A phenylalanine on a loop of mitochondrial elongation factor Ts sits at the heart of this site, between a helical face and an exposed strand. The 72-residue starting minibinder lays its first helix against that face and pairs its first strand with the target's. The structures and the effect of every edit are computed, not measured.

Target sequence: MSTTAFRLISIEAKSHRKAARQKELQINHSTTILSSRMKNETQLNVEIRYSVSYGLLGMVQLDCEVLYSNEDRNLIETAQKKWESEHKLPEKLTAELYNRVLGEGSFEVLNIARKLGLPPPFKVEVPQVKMGNNKSIKPNTNSPEIA

Starting binder: HKKDKKEFLITGPHIDENGELGEYSMTAEFEDKDEALEFALYLAKELNKLKDKDPQEELPSIYEEFIKERNQ

This is the structural model for those sequences.
Amino acid sequence: MSTTAFRLISIEAKSHRKAARQKELQINHSTTILSSRMKNETQLNVEIRYSVSYGLLGMVQLDCEVLYSNEDRNLIETAQKKWESEHKLPEKLTAELYNRVLGEGSFEVLNIARKLGLPPPFKVEVPQVKMGNNKSIKPNTNSPEIA
Amino acid sequence: HKKDKKEFLITGPHIDENGELGEYSMTAEFEDKDEALEFALYLAKELNKLKDKDPQEELPSIYEEFIKERNQ
């Protein structure tokens, strides 16, 4: 079984006071593994950067540390070797780490964005008319089960 | 107050099974944009807890649980 422990290391955020008043809100998310190291035979210490860009309005960037623990020593060793050779972790492990960072980081980004007058890191819109062959309102890419 | 609620489209970040960052979008009923935003944060945390479950199958129950807790 695996576990993760999250720690926020640093925050960088900017708001641009004179940014053009644009009606189209831009929100772009980014996750990047900055480094990985074995802390011991059953633990990886992974630094991850989570950034939210609001285009010309500003940005919020978190540097996070996730301590990944797994009793499977071969999994830990294999993952670290892959990082050292390819600068990537196995896909399933990466998903677990990024999910932890998004879960913890979204709240932090919201709080910081509010202090800077930036929008939340989520778009919330009233749905548009469907009759123009617009994309379906029903979630079908990442969250298709919401009725 | 179901009749007073409106549909909102929520778009937020999602990590797929390959570890790649993408976006989800979903439509659901909320009283206002603040409630929809609170749900987006709630969802981000709940998805992190679903290690052994299909997130897609859990989303309706996550939404209903969120709504019930707020309507007490």
């Amino acid at each position: 079984m695996s576990t993760t422990a999250f720690r926020l290391i640093s925050i960088e955020a900017k708001s641009h006071r004179k940014a053009a008043r644009q009606k189209e809100l831009q929100i772009n998310h980014s996750t990047t593994i900055l480094s990985s190291r074995m802390k011991n035979e059953t633990q990886l210490n992974v630094e991850i950067r989570y950034s939210v860009s609001y285009g010309l309005l500003g940005m919020v960037q978190l540097d996070c540390e996730v301590l990944y623990s797994n009793e499977d020593r071969n999994l830990i060793e294999t993952a670290q070797k892959k990082w050292e050779s390819e600068h990537k972790l196995p896909e399933k492990l990466t998903a677990e780490l990024y999910n932890r960072v998004l879960g913890e980081g979204s709240f932090e980004v919201l709080n910081i964005a509010r202090k800077l007058g930036l929008p939340p890191p989520f778009k919330v819109e009233v749905p548009q008319v469907k009759m123009g062959n617009n994309k379906s309102i029903k979630p079908n890419t990442n969250s298709p089960e919401i009725a | 107050h179901k009749k007073d609620k409106k549909e909102f489209l929520i778009t937020g970040p999602h990590i797929d099974e390959n570890g790649e960052l993408g976006e989800y979008s979903m439509t659901a009923e909320f009283e206002d944009k603040d409630e929809a935003l609170e749900f987006a944060l709630y969802l981000a945390k709940e998805l992190n807890k679903l290690k052994d479950k299909d997130p897609q199958e859990e989303l309706p129950s996550i939404y209903e649980e969120f709504i019930k807790e707020r309507n007490q």

## Trial 1: Position 21

Leu21→Glu changes a residue on the binder's second strand that rests against the target's His29 and Ser30. Predicted binding is sharply reduced, so the start remains the running best. Glutamate only grazes those residues and target Thr31, and the binder shifts. A charged group probably suits this spot less than leucine's nonpolar surface.

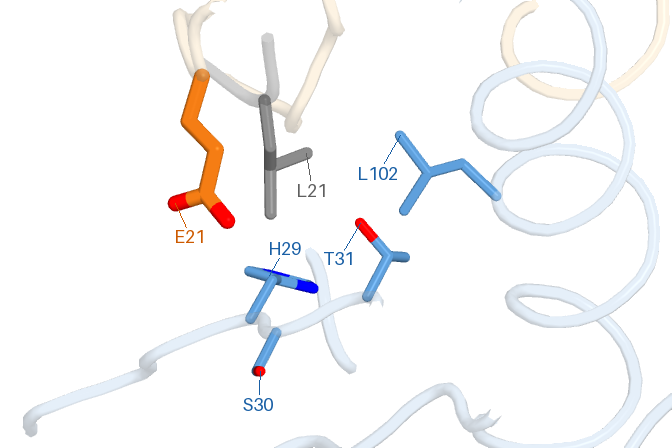
Leu21→Glu near target His29, Ser30 and Thr31, with the old side chain gray, the new one orange and the target's residues blue. Each close-up shows one of several predicted models, with close polar atoms joined by dashes; the text counts only contacts that most of the models share.

## Trial 2: Positions 26 and 45

Met26→Pro alters a second-strand residue touching target Pro139, and Lys45→Ala replaces the first helix's salt-bridge partner for target Glu104. The pair scores far below the running best and is dropped. No reliable placement emerges, so contacts cannot be read. Proline may disrupt the strand, but neither edit is tested alone.

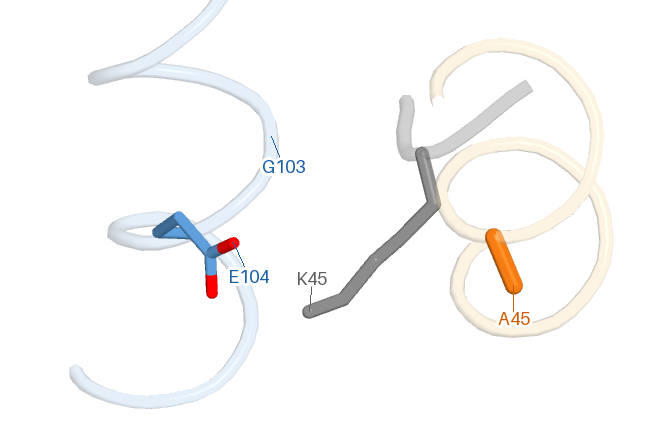
Lys45→Ala, overlaid on the earlier pose, near target Gly103 and Glu104.

## Trial 3: Positions 10 and 21

Ile10→Val trims a first-strand residue that brushes target Lys123, while Leu21→Glu again replaces the leucine on target His29 and Ser30. This is a much poorer predicted binder, and neither edit stays. Its pose is uncertain, but glutamate is the likelier cause, given trial 1.

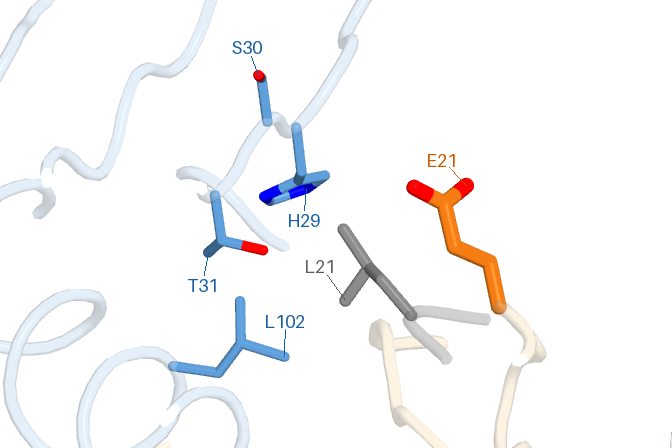
Leu21→Glu with target His29, Ser30, Thr31 and Leu102.

## Trial 4: Positions 26 and 48

Met26→Ala shortens the side chain on target Pro139. Asn48→Leu replaces a first-helix residue that meets target Asn99 and Arg100, hydrogen bonding to the latter's backbone. Predicted binding is reduced, and both are discarded. Ala26 now touches target Ile137, Leu48 touches target Gly103, and the salt bridges to target Glu104 and Glu96 disappear. Losing these polar contacts together may explain the decline.

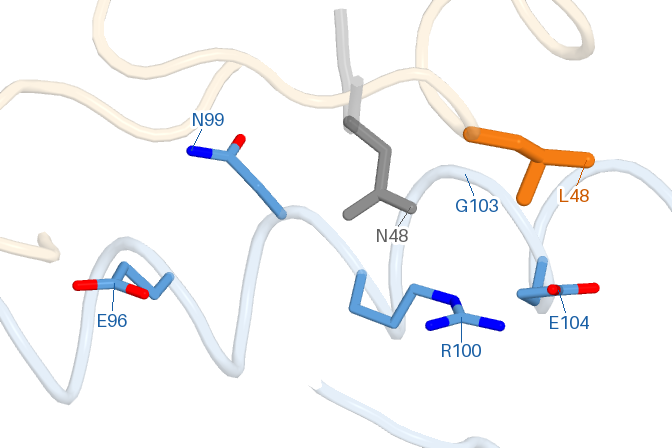
Asn48→Leu among target Asn99, Arg100 and Gly103.

## Trial 5: Position 9

Leu9→Val edits a first-strand residue whose backbone hydrogen bonds to that of target Glu125. Predicted binding is essentially unchanged, so leucine stays. Valine keeps the bond and adds contact with target Pro127. Main-chain pairing presumably depends little on this side chain.

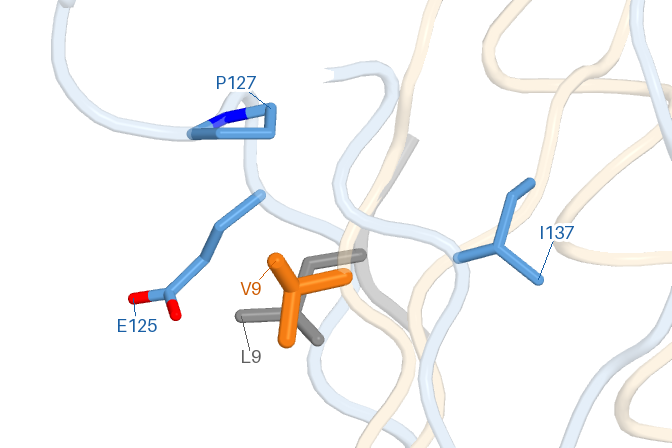
Leu9→Val beside target Glu125 and Pro127.

## Trial 6: Positions 14 and 15

On the first strand, His14→Tyr changes a residue skimming target Leu102, and Ile15→Val shortens one nestled against target Ala95, Tyr98, Asn99 and Leu102. The result is a better predicted binder and becomes the running best. Val15 gives up target Leu102 but gains a backbone hydrogen bond to target Asn99, while Tyr14 only brushes both. The smaller valine may let the strand settle closer, though the edits' contributions cannot be separated.

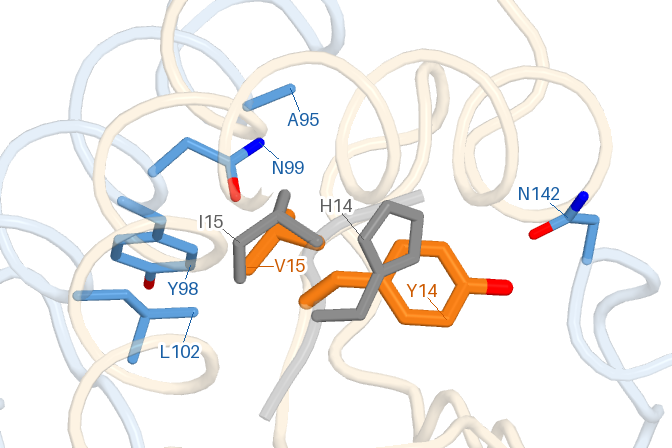
His14→Tyr and Ile15→Val against target Ala95, Tyr98, Asn99 and Leu102.

## Trial 7: Position 23

Glu23→Leu removes a second-strand charge with no lasting target contact. It scores about level with the running best and is not kept. The binder shifts, yet leucine merely skims target His29 and Asn140, probably burying too little surface to matter.

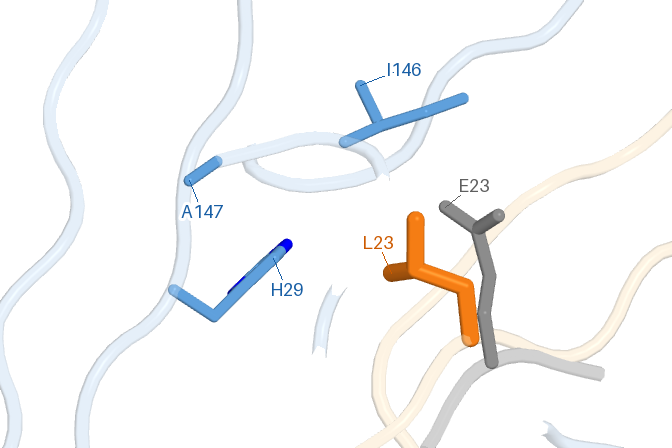
Glu23→Leu near target His29, Ile146 and Ala147.

## Trial 8: Positions 26 and 59

Met26→Phe and, on the second helix, Leu59→Ala change residues that make no consistent target contact in the running best. Predicted binding is improved, and both carry forward. Neither new side chain engages the target, but the pose moves. Binder Leu47 now meets target Asn99 and Leu102, and binder Asn48 switches its hydrogen bond to the backbone of target Glu96. The benefit seems indirect, perhaps from repacking within the binder.

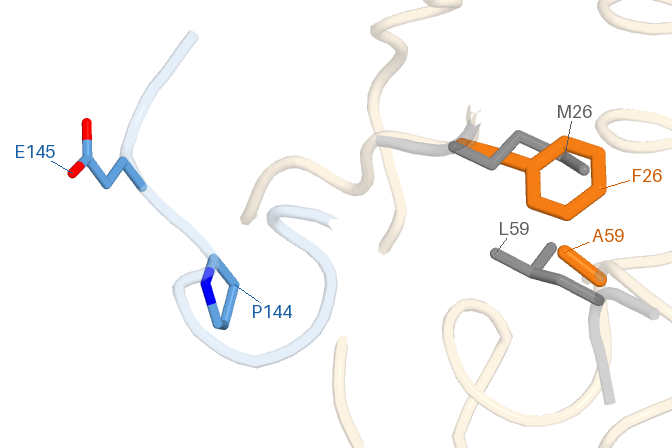
Met26→Phe and Leu59→Ala, with target Pro144 and Glu145.

## Trial 9: Position 24

Tyr24→Trp enlarges a second-strand aromatic that hardly reaches target Phe122. This edit is predicted to strengthen binding and joins the running best. Tryptophan sits against Phe122, and binder Leu37 trades target Leu110 for Val124. The broader ring likely fills space that tyrosine leaves open.

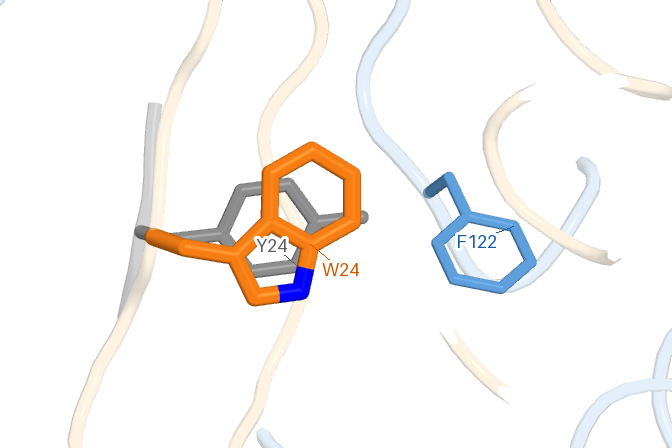
Tyr24→Trp beside target Phe122.

## Trial 10: Positions 25 and 48

Ser25→Thr alters a second-strand residue without a regular target partner. Asn48→Leu removes the amide that lies against target Arg100 and bonds to the backbone of target Glu96. The variant scores far below the running best and is set aside. Thr25 grazes target Asn140, and Leu48 contacts target Arg100, Gly103 and Glu104. Binder Leu47 loses its packing, and binder Asp52 its salt bridge to target Lys92. As in trial 4, leucine may seat the helix less favorably.

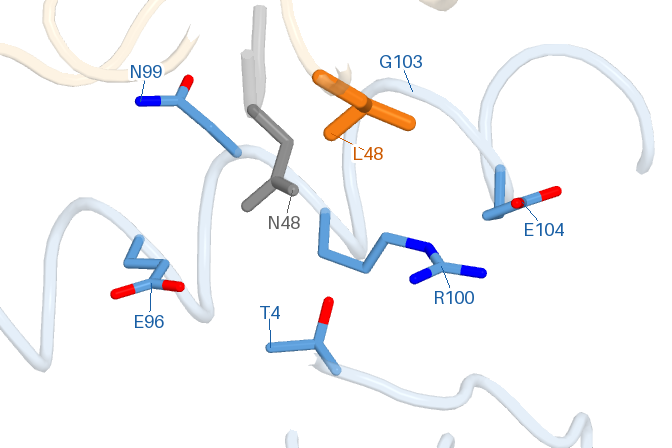
Asn48→Leu among target Glu96, Arg100, Gly103 and Glu104.

## Trial 11: Position 18

Asn18→Gly removes a loop side chain in glancing contact with target Glu91. Predicted binding holds steady, and asparagine stays. Glycine makes similarly faint contact, suggesting a peripheral position. Binder Asp52 loses its salt bridge at no apparent cost.

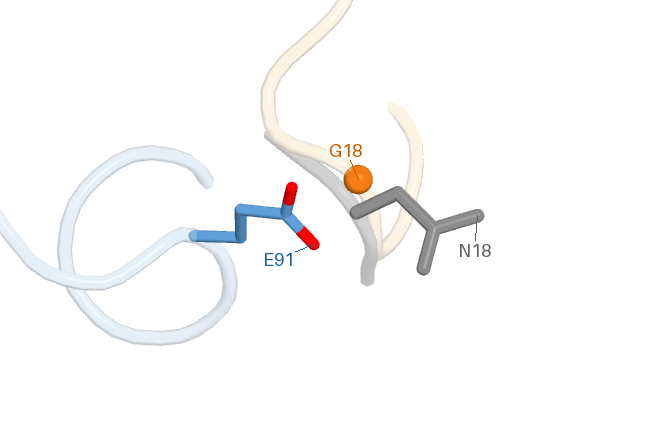
Asn18→Gly near target Glu91.

## Trial 12: Position 7

Glu7→Lys reverses a first-strand charge lying against target Pro127. With predicted binding about the same, the running best stands. Lysine touches the same proline, so the contact probably relies on the side chain's carbons more than its charge.

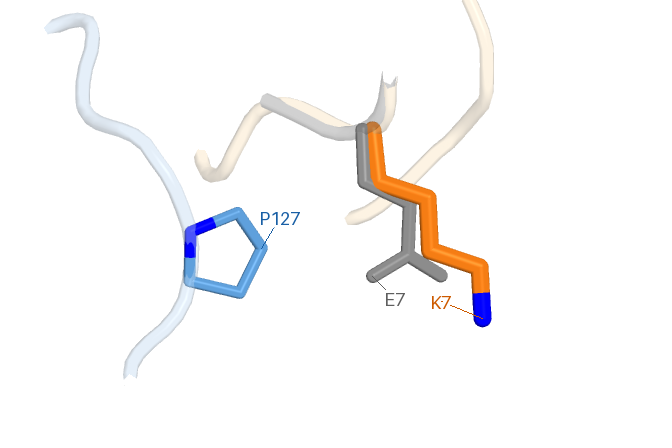
Glu7→Lys beside target Pro127.

## Trial 13: Positions 18 and 47

Asn18→Ser changes the loop residue brushing target Glu91, and Leu47→Phe enlarges the first-helix residue on target Asn99 and Leu102. Together they are predicted to weaken binding greatly and are dropped. Ser18 still brushes Glu91, but Phe47 finds no stable contact, and the polar links from binder Lys45 and Asn48 vanish. Since position 18 tolerates glycine, an ill-fitting ring at 47 is the likelier cause.

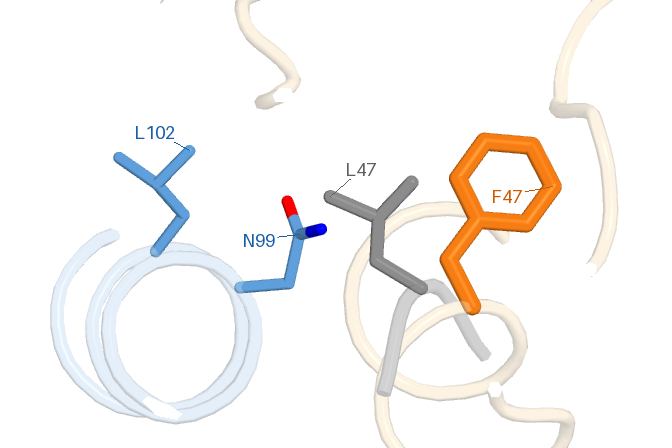
Leu47→Phe with target Asn99 and Leu102.

## Trial 14: Positions 9 and 11

Leu9→Asn and Thr11→Glu edit the residues paired with the backbones of target Glu125 and Lys123. Predicted binding is effectively unchanged, and neither is adopted. Both hydrogen bonds survive, and Glu11 also leans on Lys123. Again, the main chain appears to do the work.

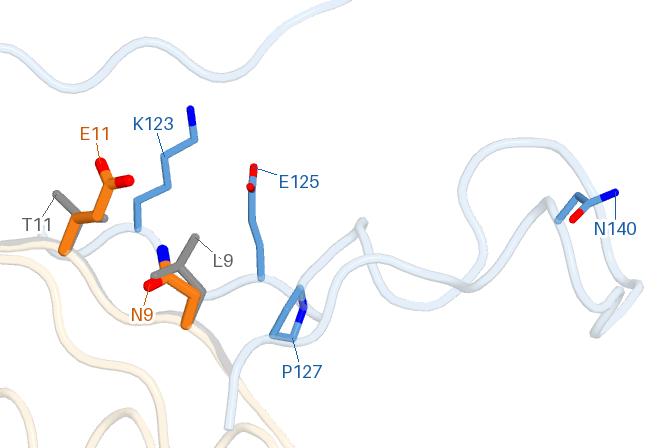
Leu9→Asn and Thr11→Glu along target Lys123 and Glu125.

## Trial 15: Positions 16 and 25

Asp16→Trp replaces a first-strand residue just reaching target Ala95, and Ser25→Ile one with no persistent contact. This far poorer predicted binder is not kept. Both new residues meet target Asn140, and Trp16 also meets target Thr141. The pose shifts, costing the binder's first helix contacts with target Asn99, Phe107 and Val124. The added nonpolar bulk may favor the target's C-terminal tail at the main site's expense.

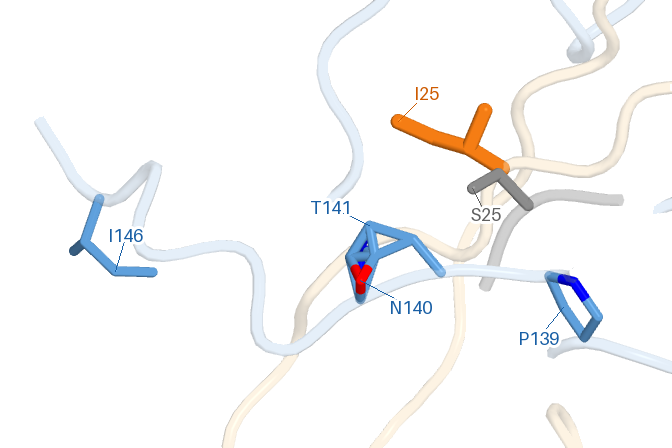
Ser25→Ile near target Pro139, Asn140 and Thr141.

## Trial 16: Positions 10 and 25

Ile10→Val shortens a residue grazing target Lys123 and Val124, while Ser25→Thr changes one lacking a steady partner. The pair scores roughly even with the running best, which stays. Both positions remain as marginal as before, though binder Ala36 gains contact with target Val124. Threonine's apparent harmlessness here points to Leu48 as the problem in trial 10.

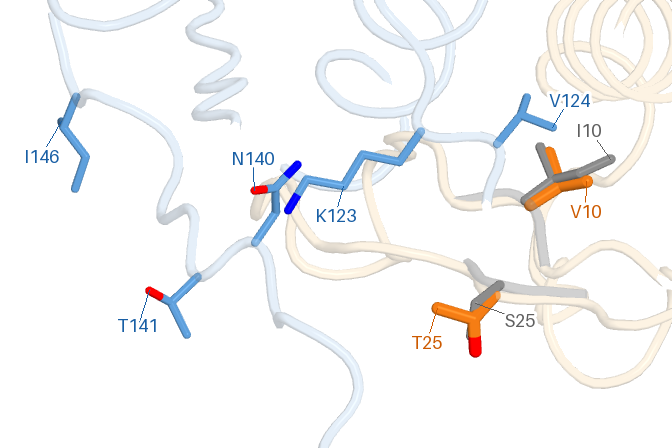
Ile10→Val and Ser25→Thr with target Lys123, Val124 and Asn140.

## Trial 17: Positions 8 and 48

Phe8→Tyr adds a hydroxyl to the first-strand ring on target Val124 and Val126. Asn48→Phe replaces the amide contacting target Glu96 and Arg100. Predicted binding hardly moves, and neither edit is retained. Tyr8 keeps both valines, Phe48 lies against target Asn99 and Arg100, and binder Lys45 loses its salt bridge. The hydrogen bond from position 48 thus seems replaceable, perhaps because a flat ring compensates where leucine cannot.

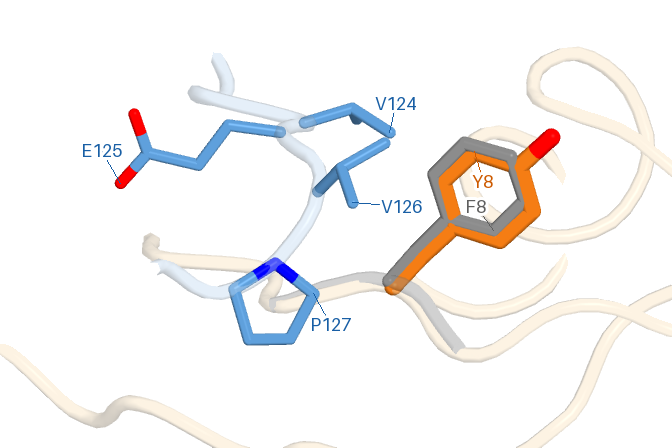
Phe8→Tyr beside target Val124 and Val126.

## The overall best

The best variant combines His14→Tyr, Ile15→Val, Tyr24→Trp, Met26→Phe and Leu59→Ala, and is a far better predicted binder than the start.

Final binder: HKKDKKEFLITGPYVDENGELGEWSFTAEFEDKDEALEFALYLAKELNKLKDKDPQEEAPSIYEEFIKERNQ

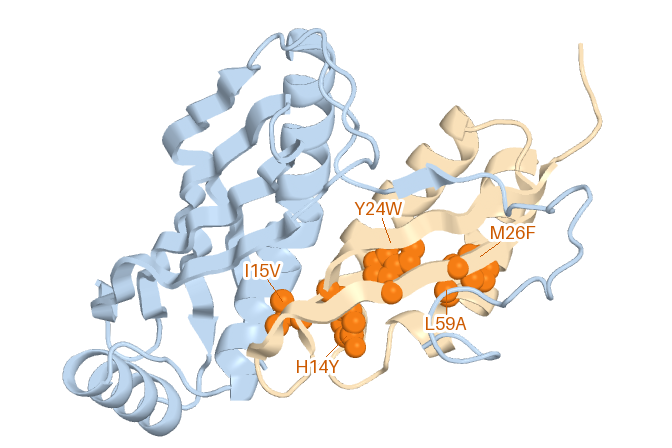
The final complex, with the target pale blue, the binder pale orange and side chains that differ from the start as orange spheres.

The predictions favor a nonpolar enclosure for target Phe122, built from binder Pro13, Leu37, Ala40, Leu41, Ala44 and a large aromatic at 24. Beside it, binder positions 9 and 11 pair with the target's strand and accept varied side chains, while an aromatic at 8 covers target Val124 and Val126.

Against the target's helical face, the favored binder residues are valine at 15 (tested only with Tyr14), leucine at 47, and asparagine or possibly phenylalanine at 48. Binder Leu21 covers target His29, and Phe26 with Ala59 appears to help indirectly. The salt bridges from binder Lys45 and Asp52 each seem dispensable alone.

The predictions argue against glutamate at binder position 21 and, on the evidence of paired edits, against leucine at 48, phenylalanine at 47, Pro26 with Ala45, and bulky nonpolar residues at 16 and 25 together.